Designing a minibinder against OmpW

The target was the outer membrane protein OmpW, from Gammaproteobacteria.

Target sequence: MKKTLTNIAIVAALAATSSFAMANKAGDMIARVGAVNVTPSSDKATIYAGGNTVDLGAGALTASVESDTQLGLNFVYFATDKIAVELLAATPFSHDLKVHSGSTELDLGKTKHLPPTLSALYYLNAPSDKFQPYLGLGINYTVFFEEEFAPGVTGAGSVGGLNLTDLKLKNSWGLSAQIGFDYHLDEKWLVNASARYIDIDTTATFKAIDGSVPGKVEVSIDPMVYMVSVGYKF

Starting minibinder: DEKDIEEFFNNENGKLFIKFVEKFLEAMAEGSDDPEDLEELYELFKEMFGQFDTSGFSEEDRALFEFIRKILYLYFESLIEAAKQ

Modelled complex:
Amino acid sequence: MKKTLTNIAIVAALAATSSFAMANKAGDMIARVGAVNVTPSSDKATIYAGGNTVDLGAGALTASVESDTQLGLNFVYFATDKIAVELLAATPFSHDLKVHSGSTELDLGKTKHLPPTLSALYYLNAPSDKFQPYLGLGINYTVFFEEEFAPGVTGAGSVGGLNLTDLKLKNSWGLSAQIGFDYHLDEKWLVNASARYIDIDTTATFKAIDGSVPGKVEVSIDPMVYMVSVGYKF
Amino acid sequence: DEKDIEEFFNNENGKLFIKFVEKFLEAMAEGSDDPEDLEELYELFKEMFGQFDTSGFSEEDRALFEFIRKILYLYFESLIEAAKQ
């Protein structure tokens, strides 16, 4: 009787320990790989040259930024059983830029960026649950590079004779907020989906005409960023 | 729980993490364009990542972890190179 109860207690403790070993706990690490979509706001930003709006006959020119999808990797470290730190990385995004003259849309150019984002995650459910929804707050640094104007707006024969050159976008620091979830398939594998808002504001600068007219656009990109991924818990 | 959070922030990994976040927030508040800020962040990141406890990992998990670590290091190096342009 006494030895049997002791053996049952040992087995129950081991089973409980095994159950807790599957639960999220401090020191756990997850890597997730998947698709990341950056969907900028649909807002159009007014283009200025020499401090004035530019009008080619249909009102002030504006610019907009199109979406892009890339391969993403994020790494998660659990500081506690419910609080984690996440680093989001992705292959470089390449966003097409459009210029608008009234209802006419033309290619303006493109830019690439890398938007590393560091977030604190708070998991809402019990650490042992298969469904692990979370909220996140984070900080973002976005580095723009390989900015270029499209052929139709630069060089000889450019639209309106504007001859735009020297496109540069200022790098951006901002805050982010997200919701997401892990769904654990087994002790190692999970699937994840997330949606985050990142505050990305930039100033685009350029030159016009013969390079003597400075131009700028104040752009609120402020994207929604969606990710779907497969994760592995080490 | 509040105790677990305090234990994290009092150990060496927690202290490195605080340094990393403080540097990130400082650069953010200043609107820094200086690539050296990213280089400092990278050195802290490498130090933090090197301190993660992998002693309980299987050989397969350790190999995968090292692969992920290399990818993240290459990503950070790409970020620094992009910022220098």

Every structure and binding outcome described here was predicted by computation, and none was measured.

We began with F65M and L79E, both in the binder's fourth helix. Phe65 had rested on the target's Met29, Phe75 and Phe234, and Leu79 on its Leu114, Pro116 and Val143. Computed binding went down sharply, so the starting design remained our baseline. The variant could not be placed reliably on the target. Burying a charged glutamate among nonpolar side chains is a plausible cause, though the lost ring at 65 may have mattered too.

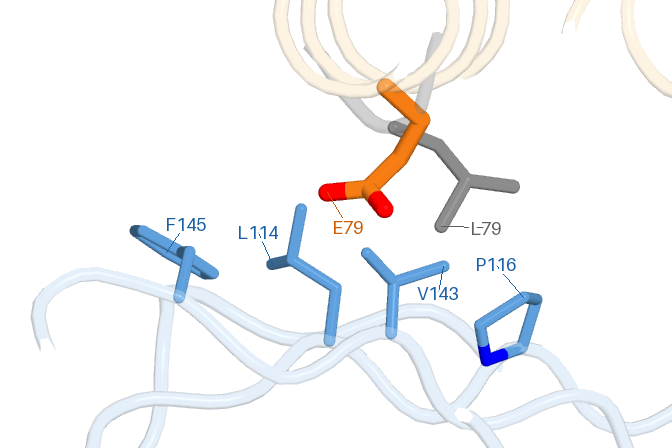
L79E, laid onto the baseline's pose near the target's Leu114, Pro116, Val143 and Phe145, with the old side chain gray, the new one orange and target residues blue. The close-ups each come from a single predicted structure, whose polar contacts are dashed; a bond that most other predictions lack is treated as absent in the text.

Round two changed the same phenylalanine with F65Y and added A82Y, at an alanine touching the target's Phe145. The design ranked level with the baseline and was set aside. Tyr65 kept the phenylalanine's partners, while Tyr82 lay against the target's Leu114 as well as Phe145. Both sites apparently had room for a tyrosine.

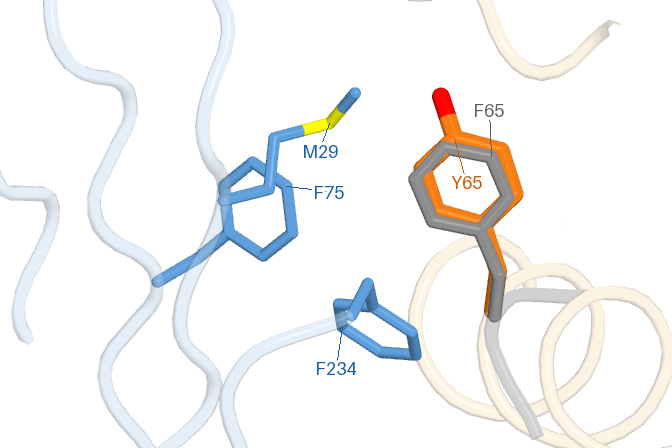
F65Y beside the target's Met29, Phe75 and Phe234.

Next came I5V and A82V. Ile5, in the first helix, had leaned on the target's Ile83, and Ala82 on its Phe145. Computed binding held steady, and we kept neither mutation. Val5 only grazed the target's Thr80 and Ile83, whereas Val82 added a contact with its Val143. Either the changes offset each other or neither mattered much.

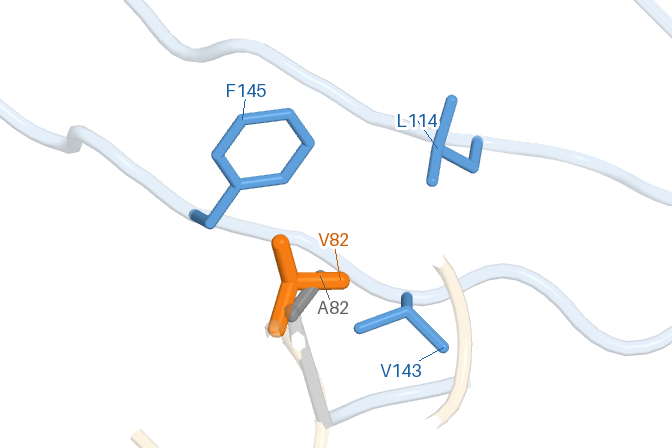
A82V with the target's Leu114, Val143 and Phe145.

Round four paired F52Q with A83L. The binder's Phe52, in a loop, had covered the target's Met29, Phe75 and Tyr77, and its Ala83 had met the target's Val143. This design ranked far lower and was dropped. Gln52 retained only Met29, and Leu83 merely brushed the target's Tyr141, Val143 and Asn171. A polar amide may suit that greasy patch poorly, or leucine may have been too bulky for the alanine's place.

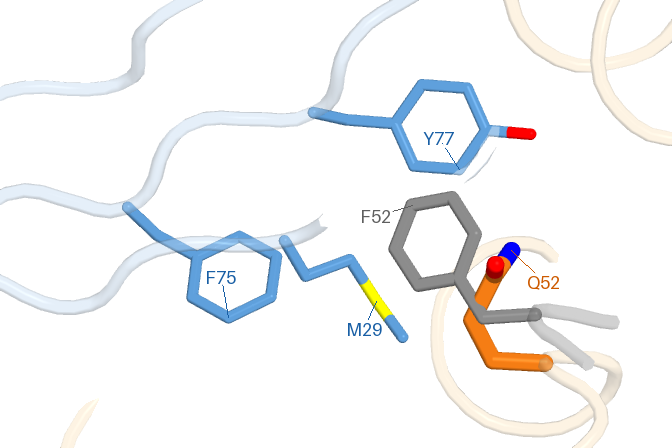
F52Q near the target's Met29, Phe75 and Tyr77.

Then we had F49M and S78Q. Phe49, in the third helix, had sat against the target's Phe75, while Ser78 hardly reached its Leu114. The ranking was essentially unchanged, and so was the baseline. Met49 still met Phe75, and Gln78 settled against the target's Pro92 and Leu114. A flexible nonpolar chain could apparently stand in for the ring at 49.

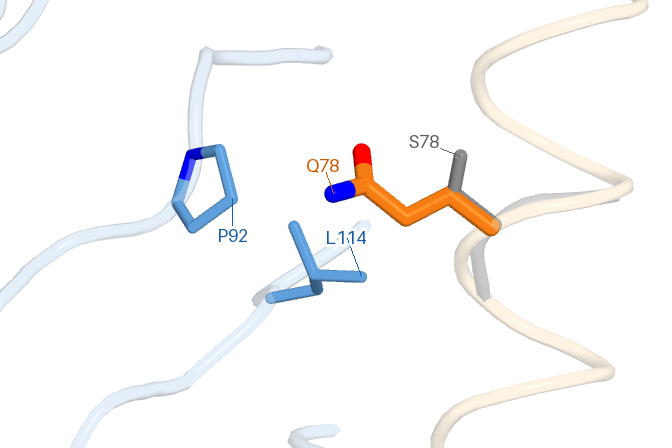
S78Q alongside the target's Pro92 and Leu114.

Round six brought D61L and I68V, both in the fourth helix. Asp61 had formed a salt bridge with the target's Lys188 and a hydrogen bond with its Tyr232, and Ile68 had touched its Ala31 and Leu73. Computed binding went down, and the pair was discarded. Leu61 lay on the target's Tyr232 and Phe234 but could make neither polar bond, and Val68 no longer reached Leu73. Losing the charge pairing was a likely cost, although this round alone could not separate the two mutations.

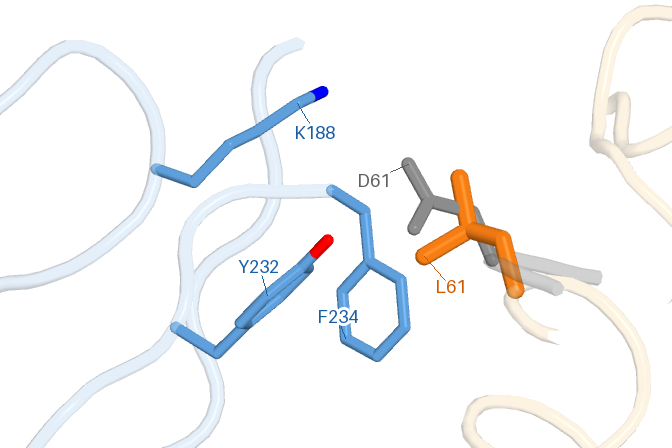
D61L among the target's Lys188, Tyr232 and Phe234.

Round seven tried F52M and S78L, replacing the ring that lay over the target's Met29, Phe75 and Tyr77 and the serine that skimmed its Leu114. The design ranked about the same and was not kept. Met52 preserved the ring's contacts, and Leu78 rested on Leu114. Set beside the glutamine of round four, this suggested that nonpolar character mattered more at 52 than aromaticity, bearing in mind that the accompanying mutations differed.

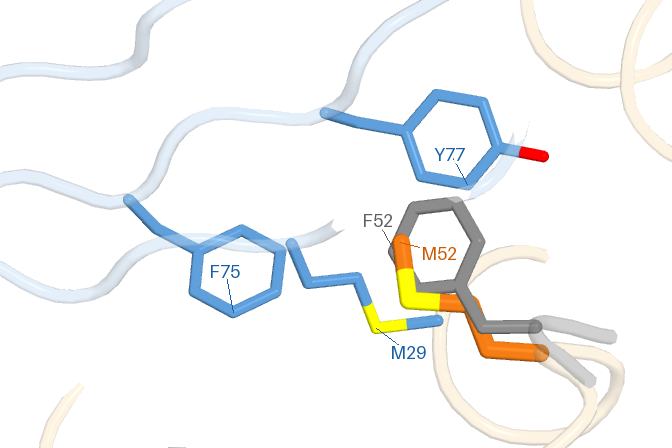
F52M against the target's Met29, Phe75 and Tyr77.

After that came D4E and L72K. Asp4, in the first helix, had touched the target's Thr80, close to the like charge of its Asp81. Leu72, in the fourth, had lain on the target's Leu73 and Phe75. The variant ranked lower, so the baseline stood. Glu4 left the charge repulsion in place. Lys72 hydrogen-bonded to the target's backbone at Leu73 and Leu87 but lost Phe75. Those bonds probably did not repay the cost of pulling a charge out of water.

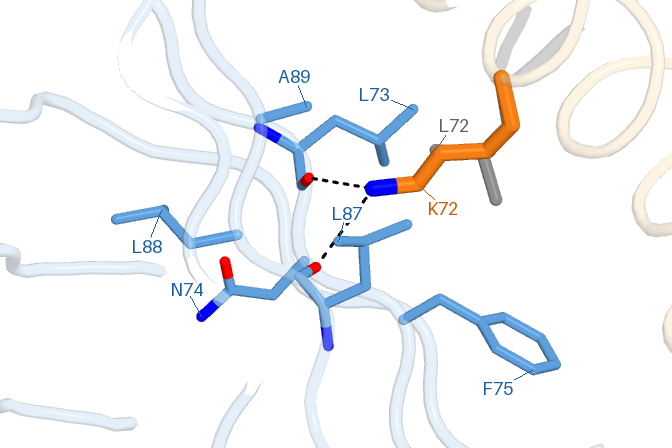
L72K near the target's Leu73, Phe75, Leu87 and Ala89.

Round nine made K19R and E43D, in the second and third helices, where neither original residue had a lasting contact with the target. Computed binding stayed put, and neither was retained. The replacements also stayed clear of the target and kept the same charges, presumably leaving the interface undisturbed.

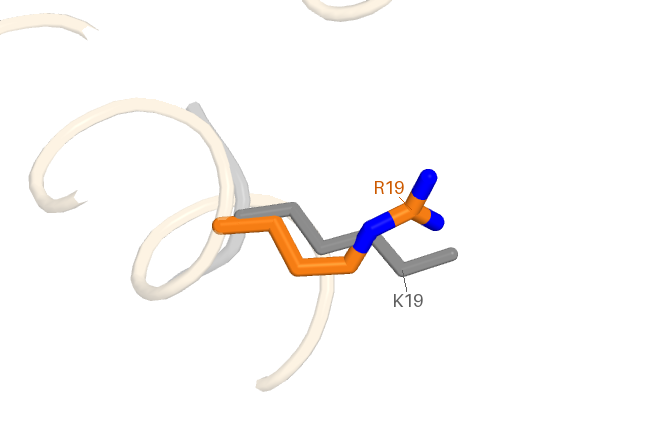
K19R, with no target residue close enough to be drawn.

Round ten combined D4Q and I5L. Recall that the binder's Asp4 had sat on the target's Thr80 near its Asp81, and Ile5 on its Ile83. Computed binding went up, and this design became the baseline. Gln4 kept Thr80 and hydrogen-bonded to both the side chain and the backbone of Asp81, while Leu5 touched Thr80 and Ile83. A neutral amide could turn repulsion into hydrogen bonding, which glutamate had not done. That is an appealing explanation, but the leucine may share the credit.

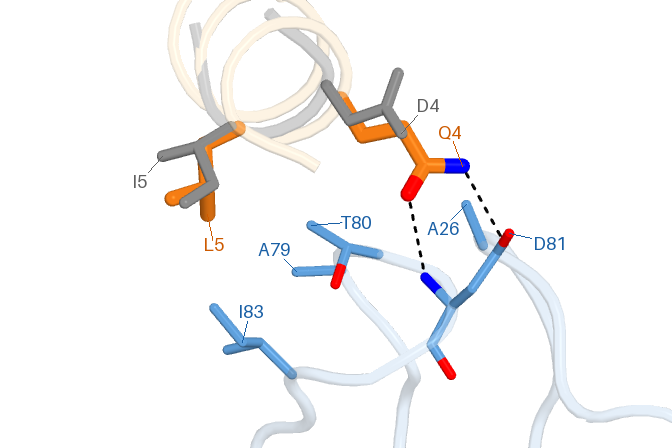
D4Q and I5L near the target's Thr80, Asp81 and Ile83.

From there we tried two loop mutations, S32R and F57Y. Ser32 had made a backbone hydrogen bond to the target's Trp173, and Phe57 had rested on its Met29 and Phe234. The result ranked alongside the baseline without replacing it. Both sets of contacts survived, probably because a backbone bond needs no particular side chain and tyrosine keeps the ring. The binder's Asp33 also gained hydrogen bonds to the target's Tyr141 and Asn171, with no evident benefit.

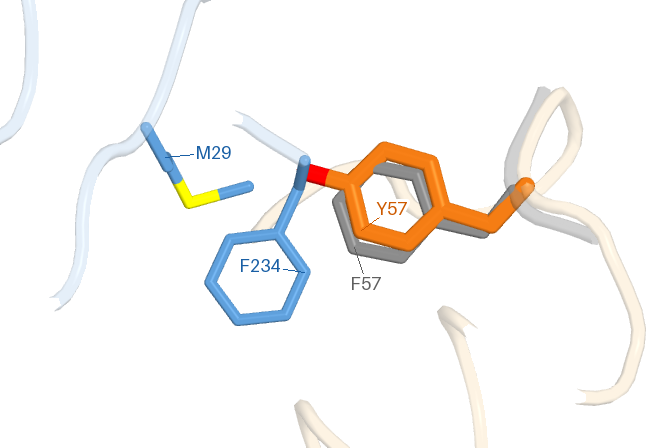
F57Y next to the target's Met29 and Phe234.

Round twelve introduced F24Y and I68Q. Phe24, in the second helix, had nestled against the target's Ile139, Asn140, Tyr141 and Trp173, and Ile68 against its Ala31 and Leu73. Computed binding went down steeply, and both were rejected. Tyr24 kept Ile139 and Trp173, reached the target's Leu118 and hydrogen-bonded to the backbone of Ile139, but left Asn140 and Tyr141. Gln68 exchanged Leu73 for the target's Phe75. Each mutation put a polar group on a largely nonpolar surface, so either could have been responsible.

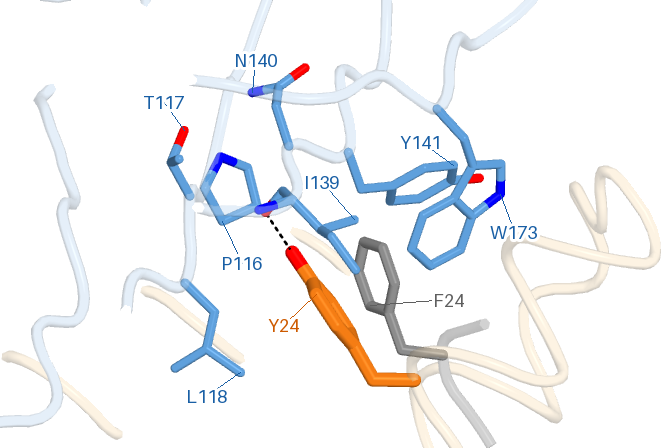
F24Y among the target's Leu118, Ile139, Asn140, Tyr141 and Trp173.

What about F17W with L64K? Phe17, in the second helix, had touched the target's Val85, and Leu64, in the fourth, its Tyr232 and Phe234. The ranking barely moved, and the baseline was retained. Trp17 added the target's Tyr77, while Lys64 kept the leucine's partners and reached the target's Trp189. Perhaps this lysine could lay its carbon chain along the rings while leaving its charge exposed.

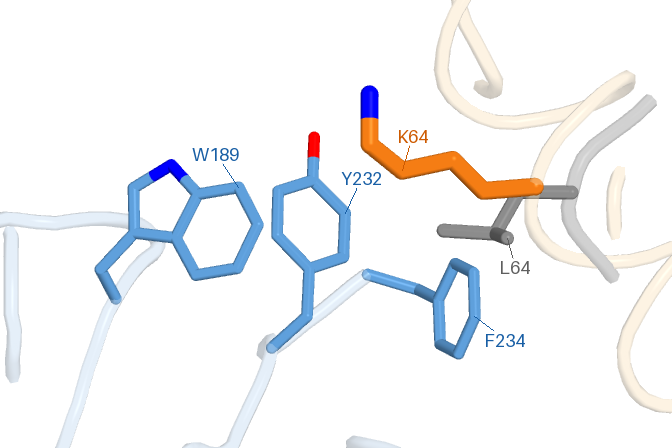
L64K beside the target's Trp189, Tyr232 and Phe234.

Round fourteen took up F8H and F57L. Phe8, in the first helix, had lain on the target's Tyr77 and Ala79, and Phe57 on its Met29 and Phe234. The design ranked lower and went no further. His8 kept its partners and hydrogen-bonded to Tyr77, but Leu57 lost Met29, and the binder's Gln4 lost a hydrogen bond to the target's Asp81. A more polar ring at 8 or a shorter reach at 57 could account for the decline.

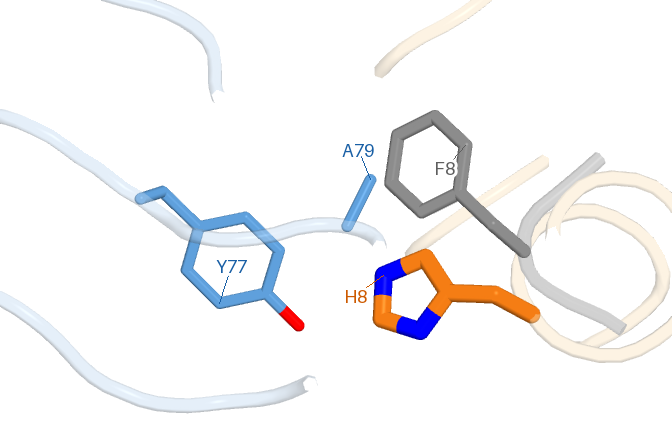
F8H with the target's Tyr77 and Ala79.

We moved on to F24I and A82K. The binder's Phe24 had contacted the target's Ile139, Asn140, Tyr141 and Trp173, and its Ala82 the target's Phe145. This variant ranked far lower, leaving the baseline in place. It had no dependable pose from which to read contacts. Branched isoleucine may have been a poor substitute for a flat ring, or position 82, which had accepted tyrosine and valine, may have been unsuited to a charge.

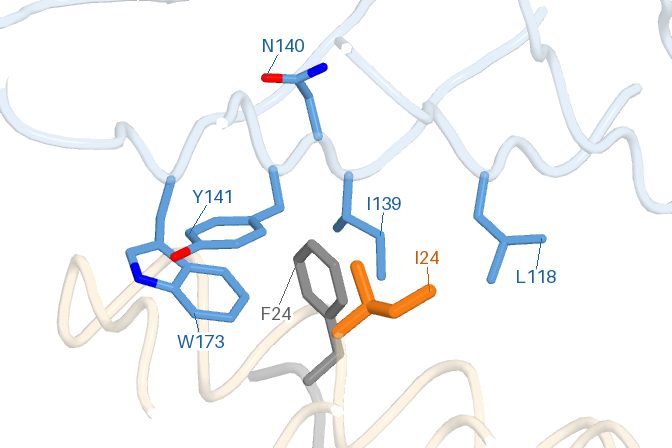
F24I, laid onto the baseline's pose near the target's Leu118, Ile139, Asn140, Tyr141 and Trp173.

Round sixteen made F17I and M28A in the second helix. Phe17 had touched the target's Val85, and Met28 its Trp173, Gly174 and Leu175. Computed binding went up, and both mutations entered the baseline. Ile17 met the target's Tyr77 and Val85, and Ala28 its Ile139 and Trp173. The binder's Asn13 gained a hydrogen bond to Tyr77, and its Val21 reached the target's Leu118. Smaller side chains may have let the helix seat better. The Tyr77 contacts had also appeared in round thirteen without a gain, so they alone did not explain this one.

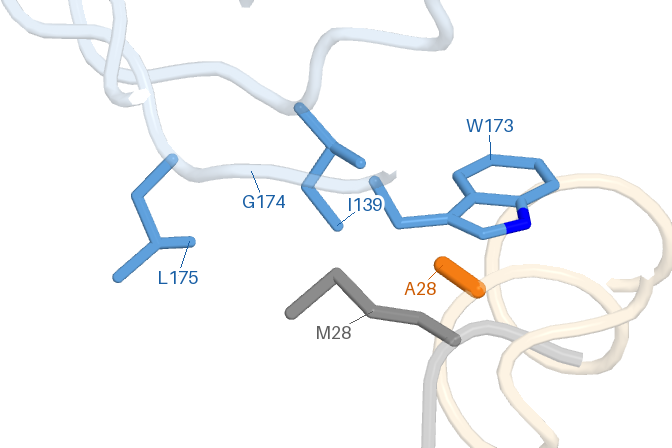
M28A near the target's Ile139, Trp173, Gly174 and Leu175.

Round seventeen paired A27M with I68V. The binder's Ala27 had touched the target's Trp173, and its Ile68 the target's Ala31 and Leu73. The design ranked much the same and was not adopted. Met27 stayed on Trp173, and Val68 again lost Leu73. Since valine was tolerated here, D61L became the likelier culprit in round six, although the surrounding sequence had changed.

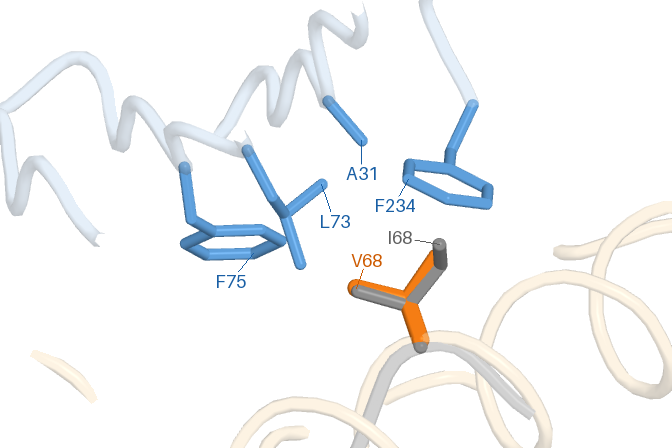
I68V with the target's Ala31, Leu73, Phe75 and Phe234.

The best design overall was therefore the one from round sixteen, carrying D4Q, I5L, F17I and M28A. It ranked higher than the start, and its interface was predicted with confidence.

Final sequence: DEKQLEEFFNNENGKLIIKFVEKFLEAAAEGSDDPEDLEELYELFKEMFGQFDTSGFSEEDRALFEFIRKILYLYFESLIEAAKQ

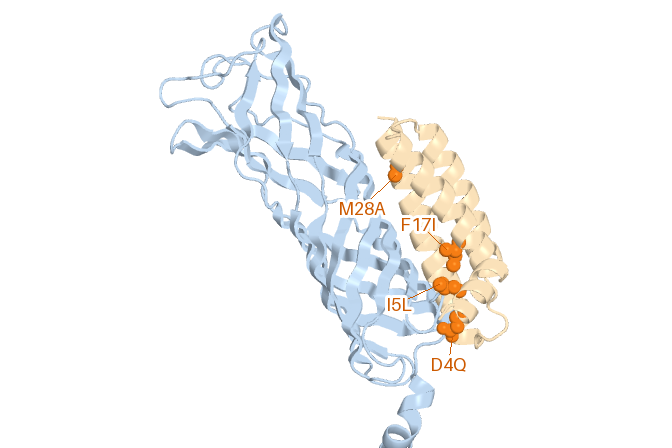
The whole final complex, with the target pale blue, the binder pale orange and the side chains that differ from the start as orange spheres.

So what does OmpW want from a binder? The predictions favored broad nonpolar coverage of its strands. Along the binder's fourth helix, that meant an aromatic ring at 65 over the target's Met29, Phe75 and Phe234, aliphatic residues at 68 and 72 by its Leu73, and leucine at 79 against its Leu114, Pro116 and Val143. In the second helix, they favored keeping Phe24 against the target's Ile139 and Trp173, with the smaller Ile17 and Ala28 as a pair. Rings at binder positions 8 and 57 and nonpolar chains at 49 and 52 completed the surface.

The predictions favored polar groups where the target offered a partner: the binder's Gln4, introduced with Leu5, by the target's Asp81, and the binder's Asp61 by the target's Lys188 and Tyr232. They argued against an acid at binder position 4, charges at 72, 79 or 82, and added polarity at 8, 24, 52 or 68, though each of these was tested alongside another mutation. Extra contacts or hydrogen bonds were not enough in themselves to raise computed binding.